# A nanobody interface with a BrnT family toxin

The target was a bacterial BrnT family toxin with the sequence: MQVEFDPAKDVRNIARHGVSWHSAAQFDWSSALEREDDRYDYGHRRFVALGLIAERVHVLVFTPGSHDGAVRVISLRRAEPHEARFYLGQI

The starting nanobody, numbered sequentially along its chain rather than by an antibody scheme, was: QVQLQESGGGLVQAGGSLRLSCAASGRTDSINIMGWFRQAPGKEREFVTAIRFIPDVANYADSVKGRFTISRDNAKNTAYLQMNSLKPEDTAVYYCAGGGALRRFREEDFDYWGQGTQVTVSS

In silico complex, binder last:
Amino acid sequence: MQVEFDPAKDVRNIARHGVSWHSAAQFDWSSALEREDDRYDYGHRRFVALGLIAERVHVLVFTPGSHDGAVRVISLRRAEPHEARFYLGQI
Amino acid sequence: QVQLQESGGGLVQAGGSLRLSCAASGRTDSINIMGWFRQAPGKEREFVTAIRFIPDVANYADSVKGRFTISRDNAKNTAYLQMNSLKPEDTAVYYCAGGGALRRFREEDFDYWGQGTQVTVSS
């Protein structure tokens, strides 16, 4: 899976959440729970997924990348406890 | 409203190959996953394979890994299942399925279903 992101935004995300967007390449899609976020007109399709990176539940917000099947990261952070419990209750 | 139409089923000898197609029509922008389940006589419907559209990631049941390949044509809203090295135990009705919200590859996670196409693998 190819992962795309703005490096300047990745620096801010690391400072804010302690998670590098390079980690999105390790996201486990086989067990991910995902839905489209259509609450606003973002000018593109936007998705939110709960899934595992290194055995820890994360929240990945993404949009289609520039290549077929690529993912462009909008946000990546570790899940809050209630989000992790929700994820674990669904799998 | 989405309609799924399978094609490509039939009779084939063990060791042979077959390619299934599933064309989606209607509100296809609501489909983010397409895949196949199968049901042999007297058995429950079981997951075979599915492909996410974004990211472009496929999942396979262990029993078909290395023999089956799922793919899709984004322009035609069509998924394809290439089945190679077929075995008599692959004999089943194959159902195309499409989903939208949750992507855990369980039967209950898929919203839309095709009519099924028979695949028969003879010894």

Nothing was measured in a laboratory, and every structure and effect described here was a computational prediction.

## The binder loops around target W29, E34 and R45

The first variant carried N32W/R52V, and its predicted hold on the target was looser than that of the starting design, which remained the reference. Binder R52 in CDR2 had formed a salt bridge with target E34 and hydrogen bonds to the backbone of target W29 and A32, while N32 in CDR1 had only grazed target R45 and F47. The variant could not be placed with confidence. Valine cannot reproduce arginine's polar contacts, although the bulky tryptophan may also have contributed.

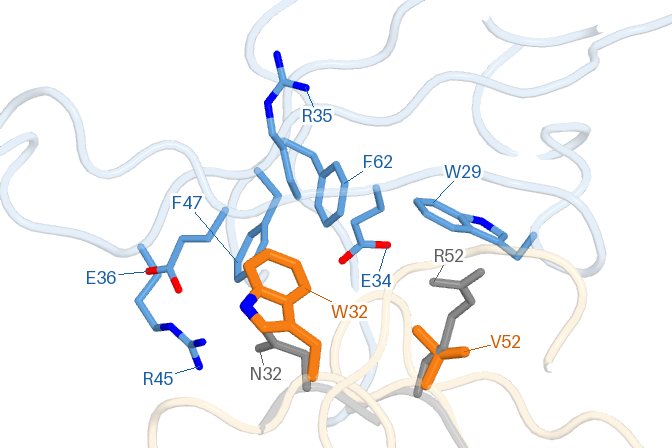
N32W/R52V laid onto the earlier pose, with old side chains in gray, new ones in orange and target residues, including W29, E34, R45 and F47, in blue. Only one of the repeated predictions is pictured each time, with dashes for its possible hydrogen bonds; the discussion ignores those that don't recur across predictions.

Predicted binding strength for the A101M/L102I variant was far higher than for the reference. Both CDR3 positions had previously made only marginal contact. Now M101 lay against target R35, and I102 rested on target E34 and shared a backbone hydrogen bond with it. Methionine can cover the aliphatic stem of an arginine, and beta-branched isoleucine favors the extended backbone needed to pair with a strand, so either could have helped. This variant became the reference.

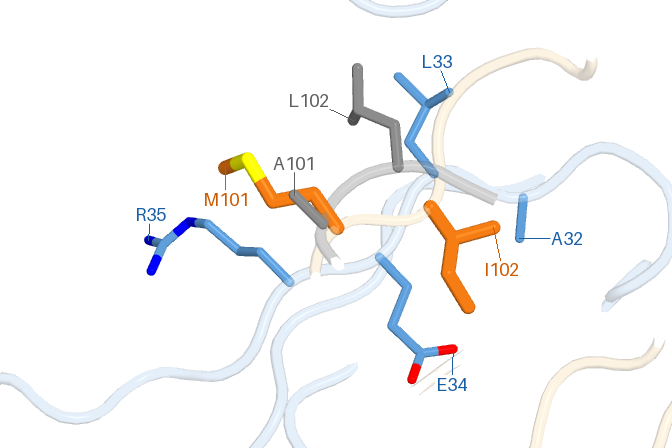
A101M/L102I beside target A32, L33, E34 and R35.

The computed affinity of the S30H/P55V/G100P/F105Y variant increased. Binder H30 gained a hydrogen bond to target E36, where serine had made no lasting contact. V55 kept proline's contacts with the hydrophobic patch of target W29, F62 and V71, though not with M1. P100 had no stable target contact, and Y105 only brushed the surface. Elsewhere, binder R52 settled against target A32, and binder R104 gained a hydrogen bond to the backbone of target Y87 while leaving I91. No single change could be credited, and all four entered the reference.

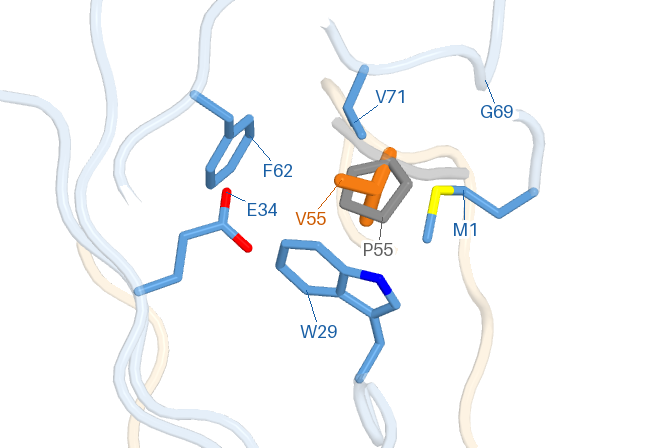
P55V among target M1, W29, F62 and V71.

In the predictions, D29N/V55A appeared to be neutral. Binder A55 still touched target W29 but no longer reached F62 or V71. Binder N29 made a backbone hydrogen bond to target R45, while binder N32 lost its own bond to that residue, and R104 regained target I91. Gains and losses may have cancelled, or filling the hydrophobic patch may have mattered little. The reference was kept.

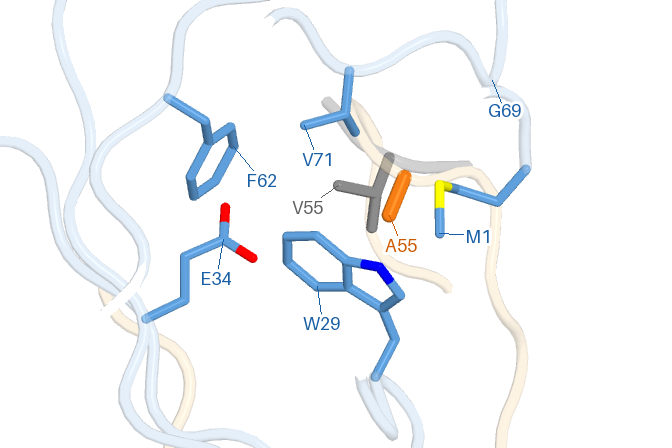
V55A facing target W29, F62 and V71.

## CDR2 and the strand edge at target E34

With R52I/I102V, the modelled hold on the target was far looser. No reliable pose emerged, so the new contacts were unknown. Valine preserves the beta branching of binder I102, whereas isoleucine at 52 can neither pair with the charge of target E34 nor donate side-chain hydrogen bonds to the target backbone. The loss of arginine was therefore the likelier cause.

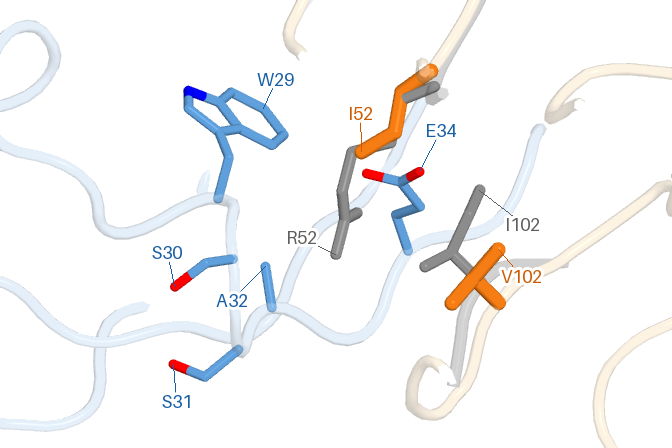
R52I/I102V near target W29, A32 and E34.

Expected binding strength for the R52N/V55I variant was far lower than for the reference, and its position on the target was uncertain. Isoleucine kept binder position 55 hydrophobic, if slightly larger. Asparagine can donate hydrogen bonds but is short and uncharged, which suggested that polarity alone could not replace the reach and charge of R52.

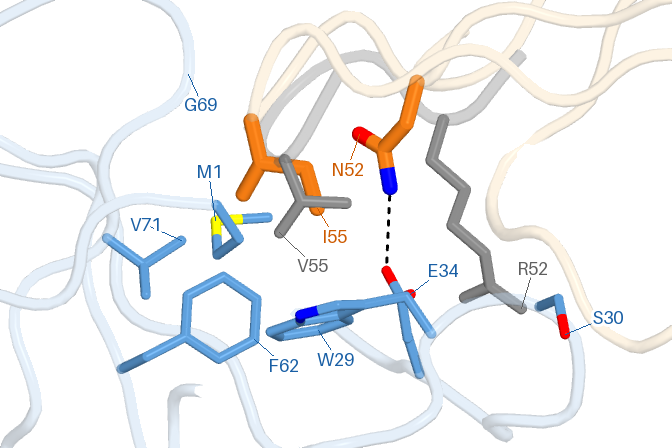
R52N/V55I with target W29, E34, F62 and V71.

The predicted affinity of the V55P/I102L variant decreased sharply. Both changes restored starting residues, one at the hydrophobic patch and one beside target E34, yet no dependable complex was obtained. Leucine lacks beta branching and may have supported the strand contact less well. Because the starting design had accommodated both residues, their cost probably also depended on the changes made since.

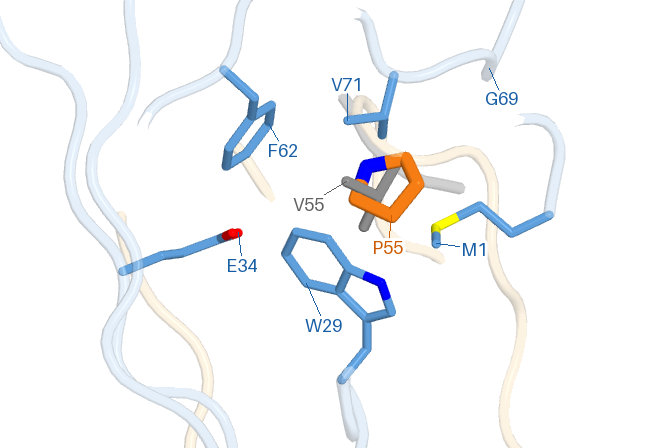
V55P at target M1, W29, F62 and V71.

By computation, I102L/R106L appeared to compromise binding severely. Binder L102 retained the backbone hydrogen bond with target E34 but no longer nestled against that residue, and L106 lost arginine's faint contact with target Q90 and I91. Hydrogen bonds from binder H30, N59 and R104 to target E36, S30 and Y87, respectively, also disappeared, although V55 reached target M1. This again cast suspicion on leucine at 102, without excluding a cost from R106L.

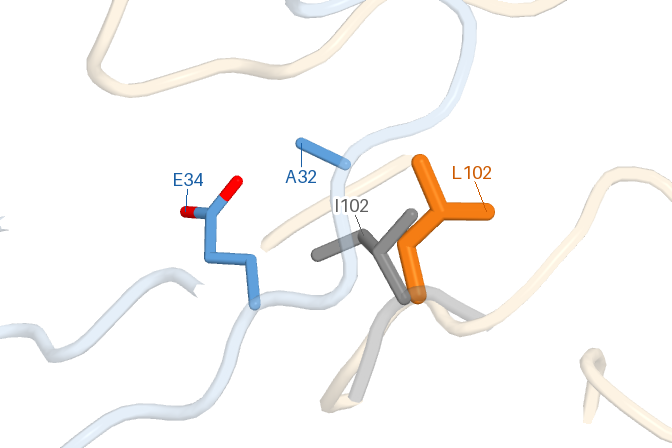
I102L beside target A32 and E34.

The changes R52Y/I54G left the binder with a much looser predicted hold and no trustworthy pose. In the reference, binder I54 had lain against target F47, F62 and P64, and glycine offers no side chain to cover that nonpolar surface. Tyrosine, meanwhile, cannot replace the salt bridge from binder R52 to target E34. Either loss could have accounted for the result.

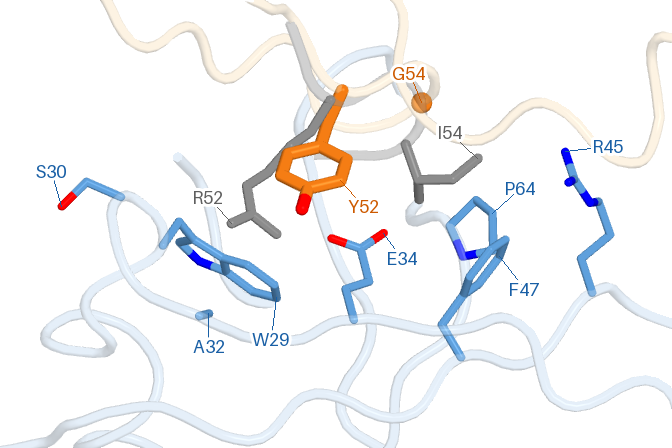
R52Y/I54G laid onto the earlier pose, with target W29, E34, F47 and P64.

## The CDR1 and CDR3 contacts flanking CDR2

Modelled binding strength for the H30S/M101A/I102G/R106L variant was lower than for the reference. Binder S30 lost the bond to target E36, and G102 made only glancing contacts. Binder A101 gave up methionine's contact with target R35 but took over the backbone pairing with E34, a rearrangement that may have softened the loss. Binder N32 lost its bond to target R45, and I54 left target P64. Framework residue R72 formed a salt bridge with target D68, which also lay near the like charge of binder D56.

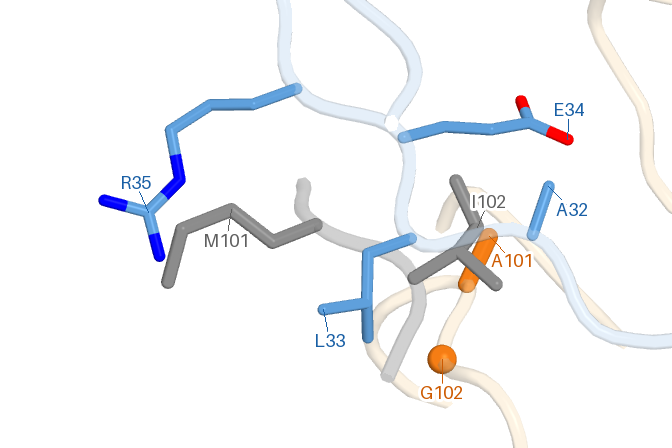
M101A/I102G along target A32, L33, E34 and R35.

The computed affinity of the N32D/I54V/N59S/M101H variant decreased. Binder D32 formed a salt bridge with target R45 but sat close to the acidic target E36, whose bond to binder H30 was lost. The shorter V54 no longer reached target F62, S59 lost the hydrogen bond to the backbone of target S30, and H101 only skimmed target E34 and R35. The new salt bridge apparently could not offset these scattered losses.

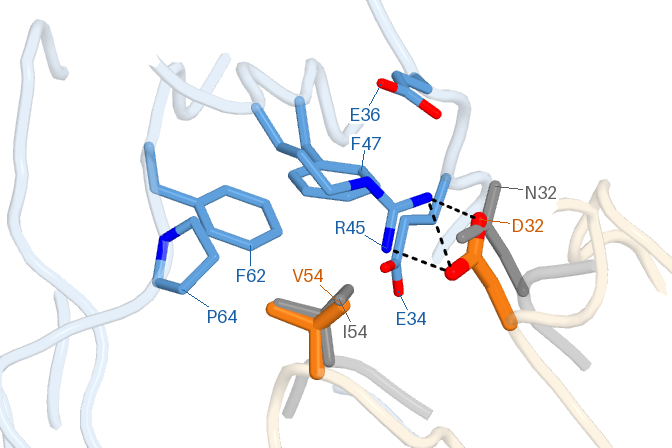
N32D/I54V among target E36, R45, F47, F62 and P64.

In the model, V55Y/N59L/I102F/R104A appeared to compromise binding greatly, and no credible pose remained. Aromatic rings at binder positions 55 and 102 may have crowded sites that had held compact side chains. The other changes removed the groups through which binder N59 had bonded to the backbone of target S30, and R104 to that of target S31 and Y87. These effects could not be separated.

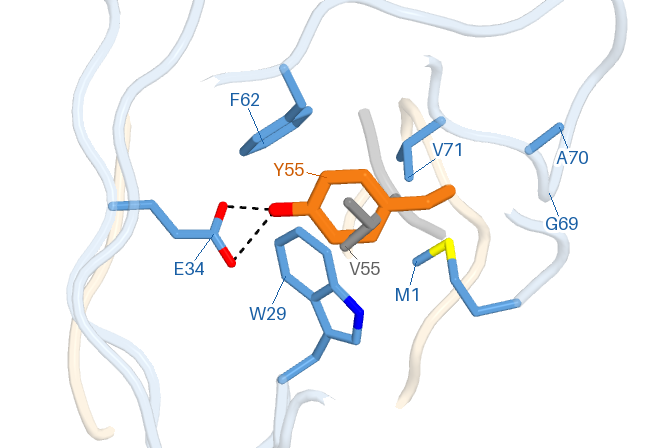
V55Y against target M1, W29, F62 and V71.

With H30V/I102V, the predicted hold was neither tighter nor looser, and the reference stood. Binder V102 reproduced both the backbone bond and the close contact with target E34, consistent with a preference for beta branching. V30 lost the bond to target E36, which thus seemed dispensable. The tolerance of valine at 102 also pointed to R52I as the damaging change in the earlier R52I/I102V variant.

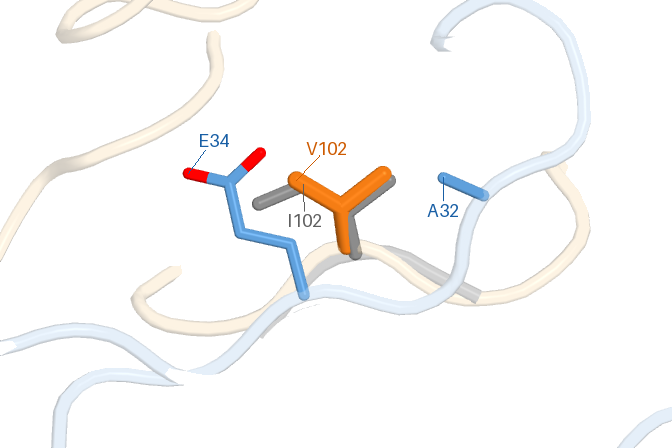
I102V beside target A32 and E34.

Predicted binding strength for the D29F/N32K/R52N/V55H variant fell far below that of the reference, with no reliable placement. Binder R52 and its salt bridge were again absent. In addition, lysine put a positive charge where binder N32 had bonded to target R45, and histidine brought a polar ring to the position facing the hydrophobic patch. Any of these might have been unfavorable.

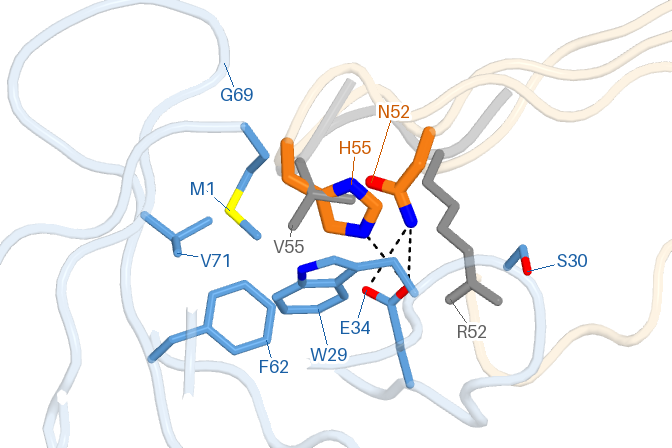
R52N/V55H near target W29, E34, F62 and V71.

## CDR3 near target L33 and Y87

The expected affinity of the N59M/R104G/Y105E/R106L variant decreased steeply, and its contacts could not be assigned. The changes removed the side-chain hydrogen bonds of binder N59 and R104, along with the contact of R104 with target L33 and Y87. They also stripped two positive charges from CDR3 and added a negative one, which may have suited the target's acidic strand poorly.

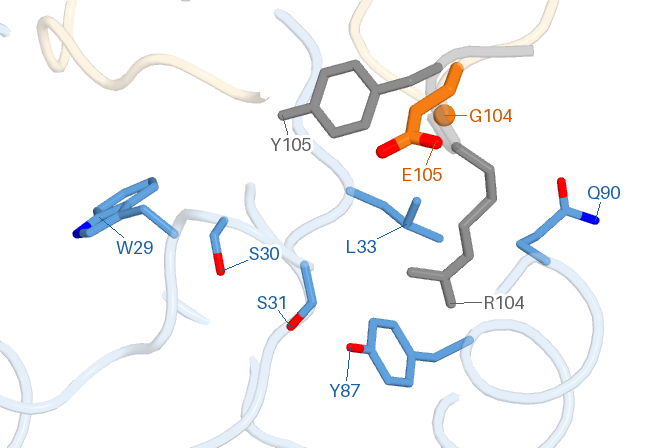
R104G/Y105E with target S30, S31, L33 and Y87.

According to the predictions, R52Y/R104L appeared to weaken binding drastically. Both binder arginines had donated hydrogen bonds to the target backbone, and without them no convincing pose was found. Every other variant lacking R52 had behaved likewise, so R104L need not have been responsible.

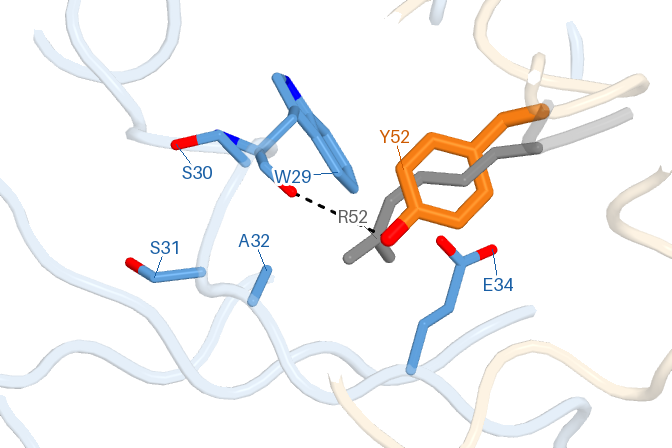
R52Y beside target W29, A32 and E34.

With D29V/R104G, the modelled hold on the target was tighter. Binder V29 made no persistent contact where aspartate had grazed target R45, and G104 gave up arginine's hydrogen bonds and only brushed target L33. Binder Y105 gained a hydrogen bond to the backbone of target S30, and R72 formed a salt bridge with target D68, despite the nearby like charge of binder D56. Glycine may have let CDR3 settle differently, but the contacts explained the gain only partly, since the same salt bridge had appeared in a variant predicted to bind more weakly. R104 was evidently dispensable in this setting, and both changes were carried forward.

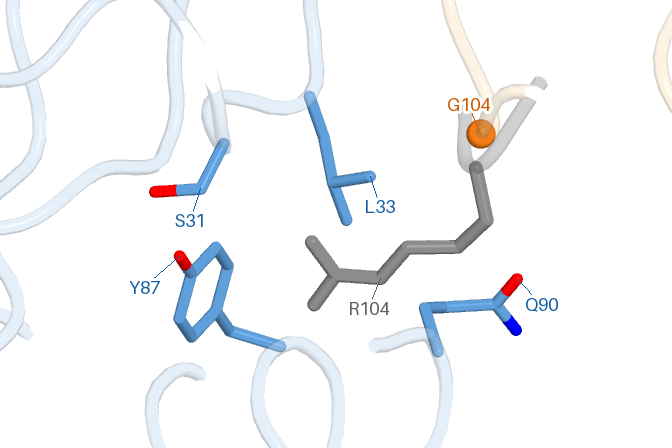
R104G near target S31, L33, Y87 and Q90.

## The interface as a whole

The best design combined D29V/S30H/P55V/G100P/A101M/L102I/R104G/F105Y. Its interface was modelled with confidence, and its predicted binding was far stronger than that of the starting nanobody.

Its sequence was: QVQLQESGGGLVQAGGSLRLSCAASGRTVHINIMGWFRQAPGKEREFVTAIRFIVDVANYADSVKGRFTISRDNAKNTAYLQMNSLKPEDTAVYYCAGGPMIRGYREEDFDYWGQGTQVTVSS

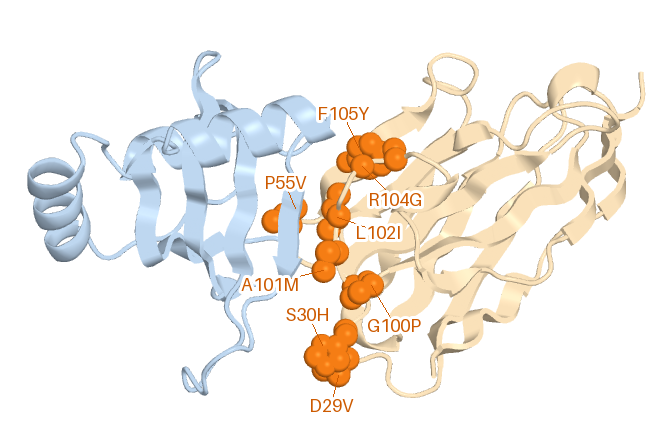
The whole final complex, with the target in pale blue, the binder in pale orange and side chains that differ from the start as orange spheres.

The predictions favored a binder anchored by arginine at 52, pairing with target E34 and bonding to the backbone of target W29 and A32. Every variant that replaced it fared worse, although none replaced it alone. Beside it, they favored aliphatic side chains of modest size: isoleucine at 54 against target F47 and P64, valine at 55 on the W29, F62 and V71 patch, and valine at 57 against W29. Alanine at 55 was tolerated in one pairing, and position 57 was never varied.

In CDR3, the largest gain came with methionine at 101 over target R35 and isoleucine at 102 paired with the backbone of target E34, where beta-branched valine also served. Neutral polar groups lined the edges, with binder N32 bonding to target R45, and N59 and Y105 to the backbone of target S30. Binder positions 29, 30 and 104 could give up their polar side chains in some combinations.

The predictions argued most consistently against losing R52. With less certainty, because the changes came in groups, they also disfavored shortening I54, placing aromatic rings at 55, putting leucine, glycine or phenylalanine at 102, introducing charge or bulk at 32, and replacing N59, M101 or R106.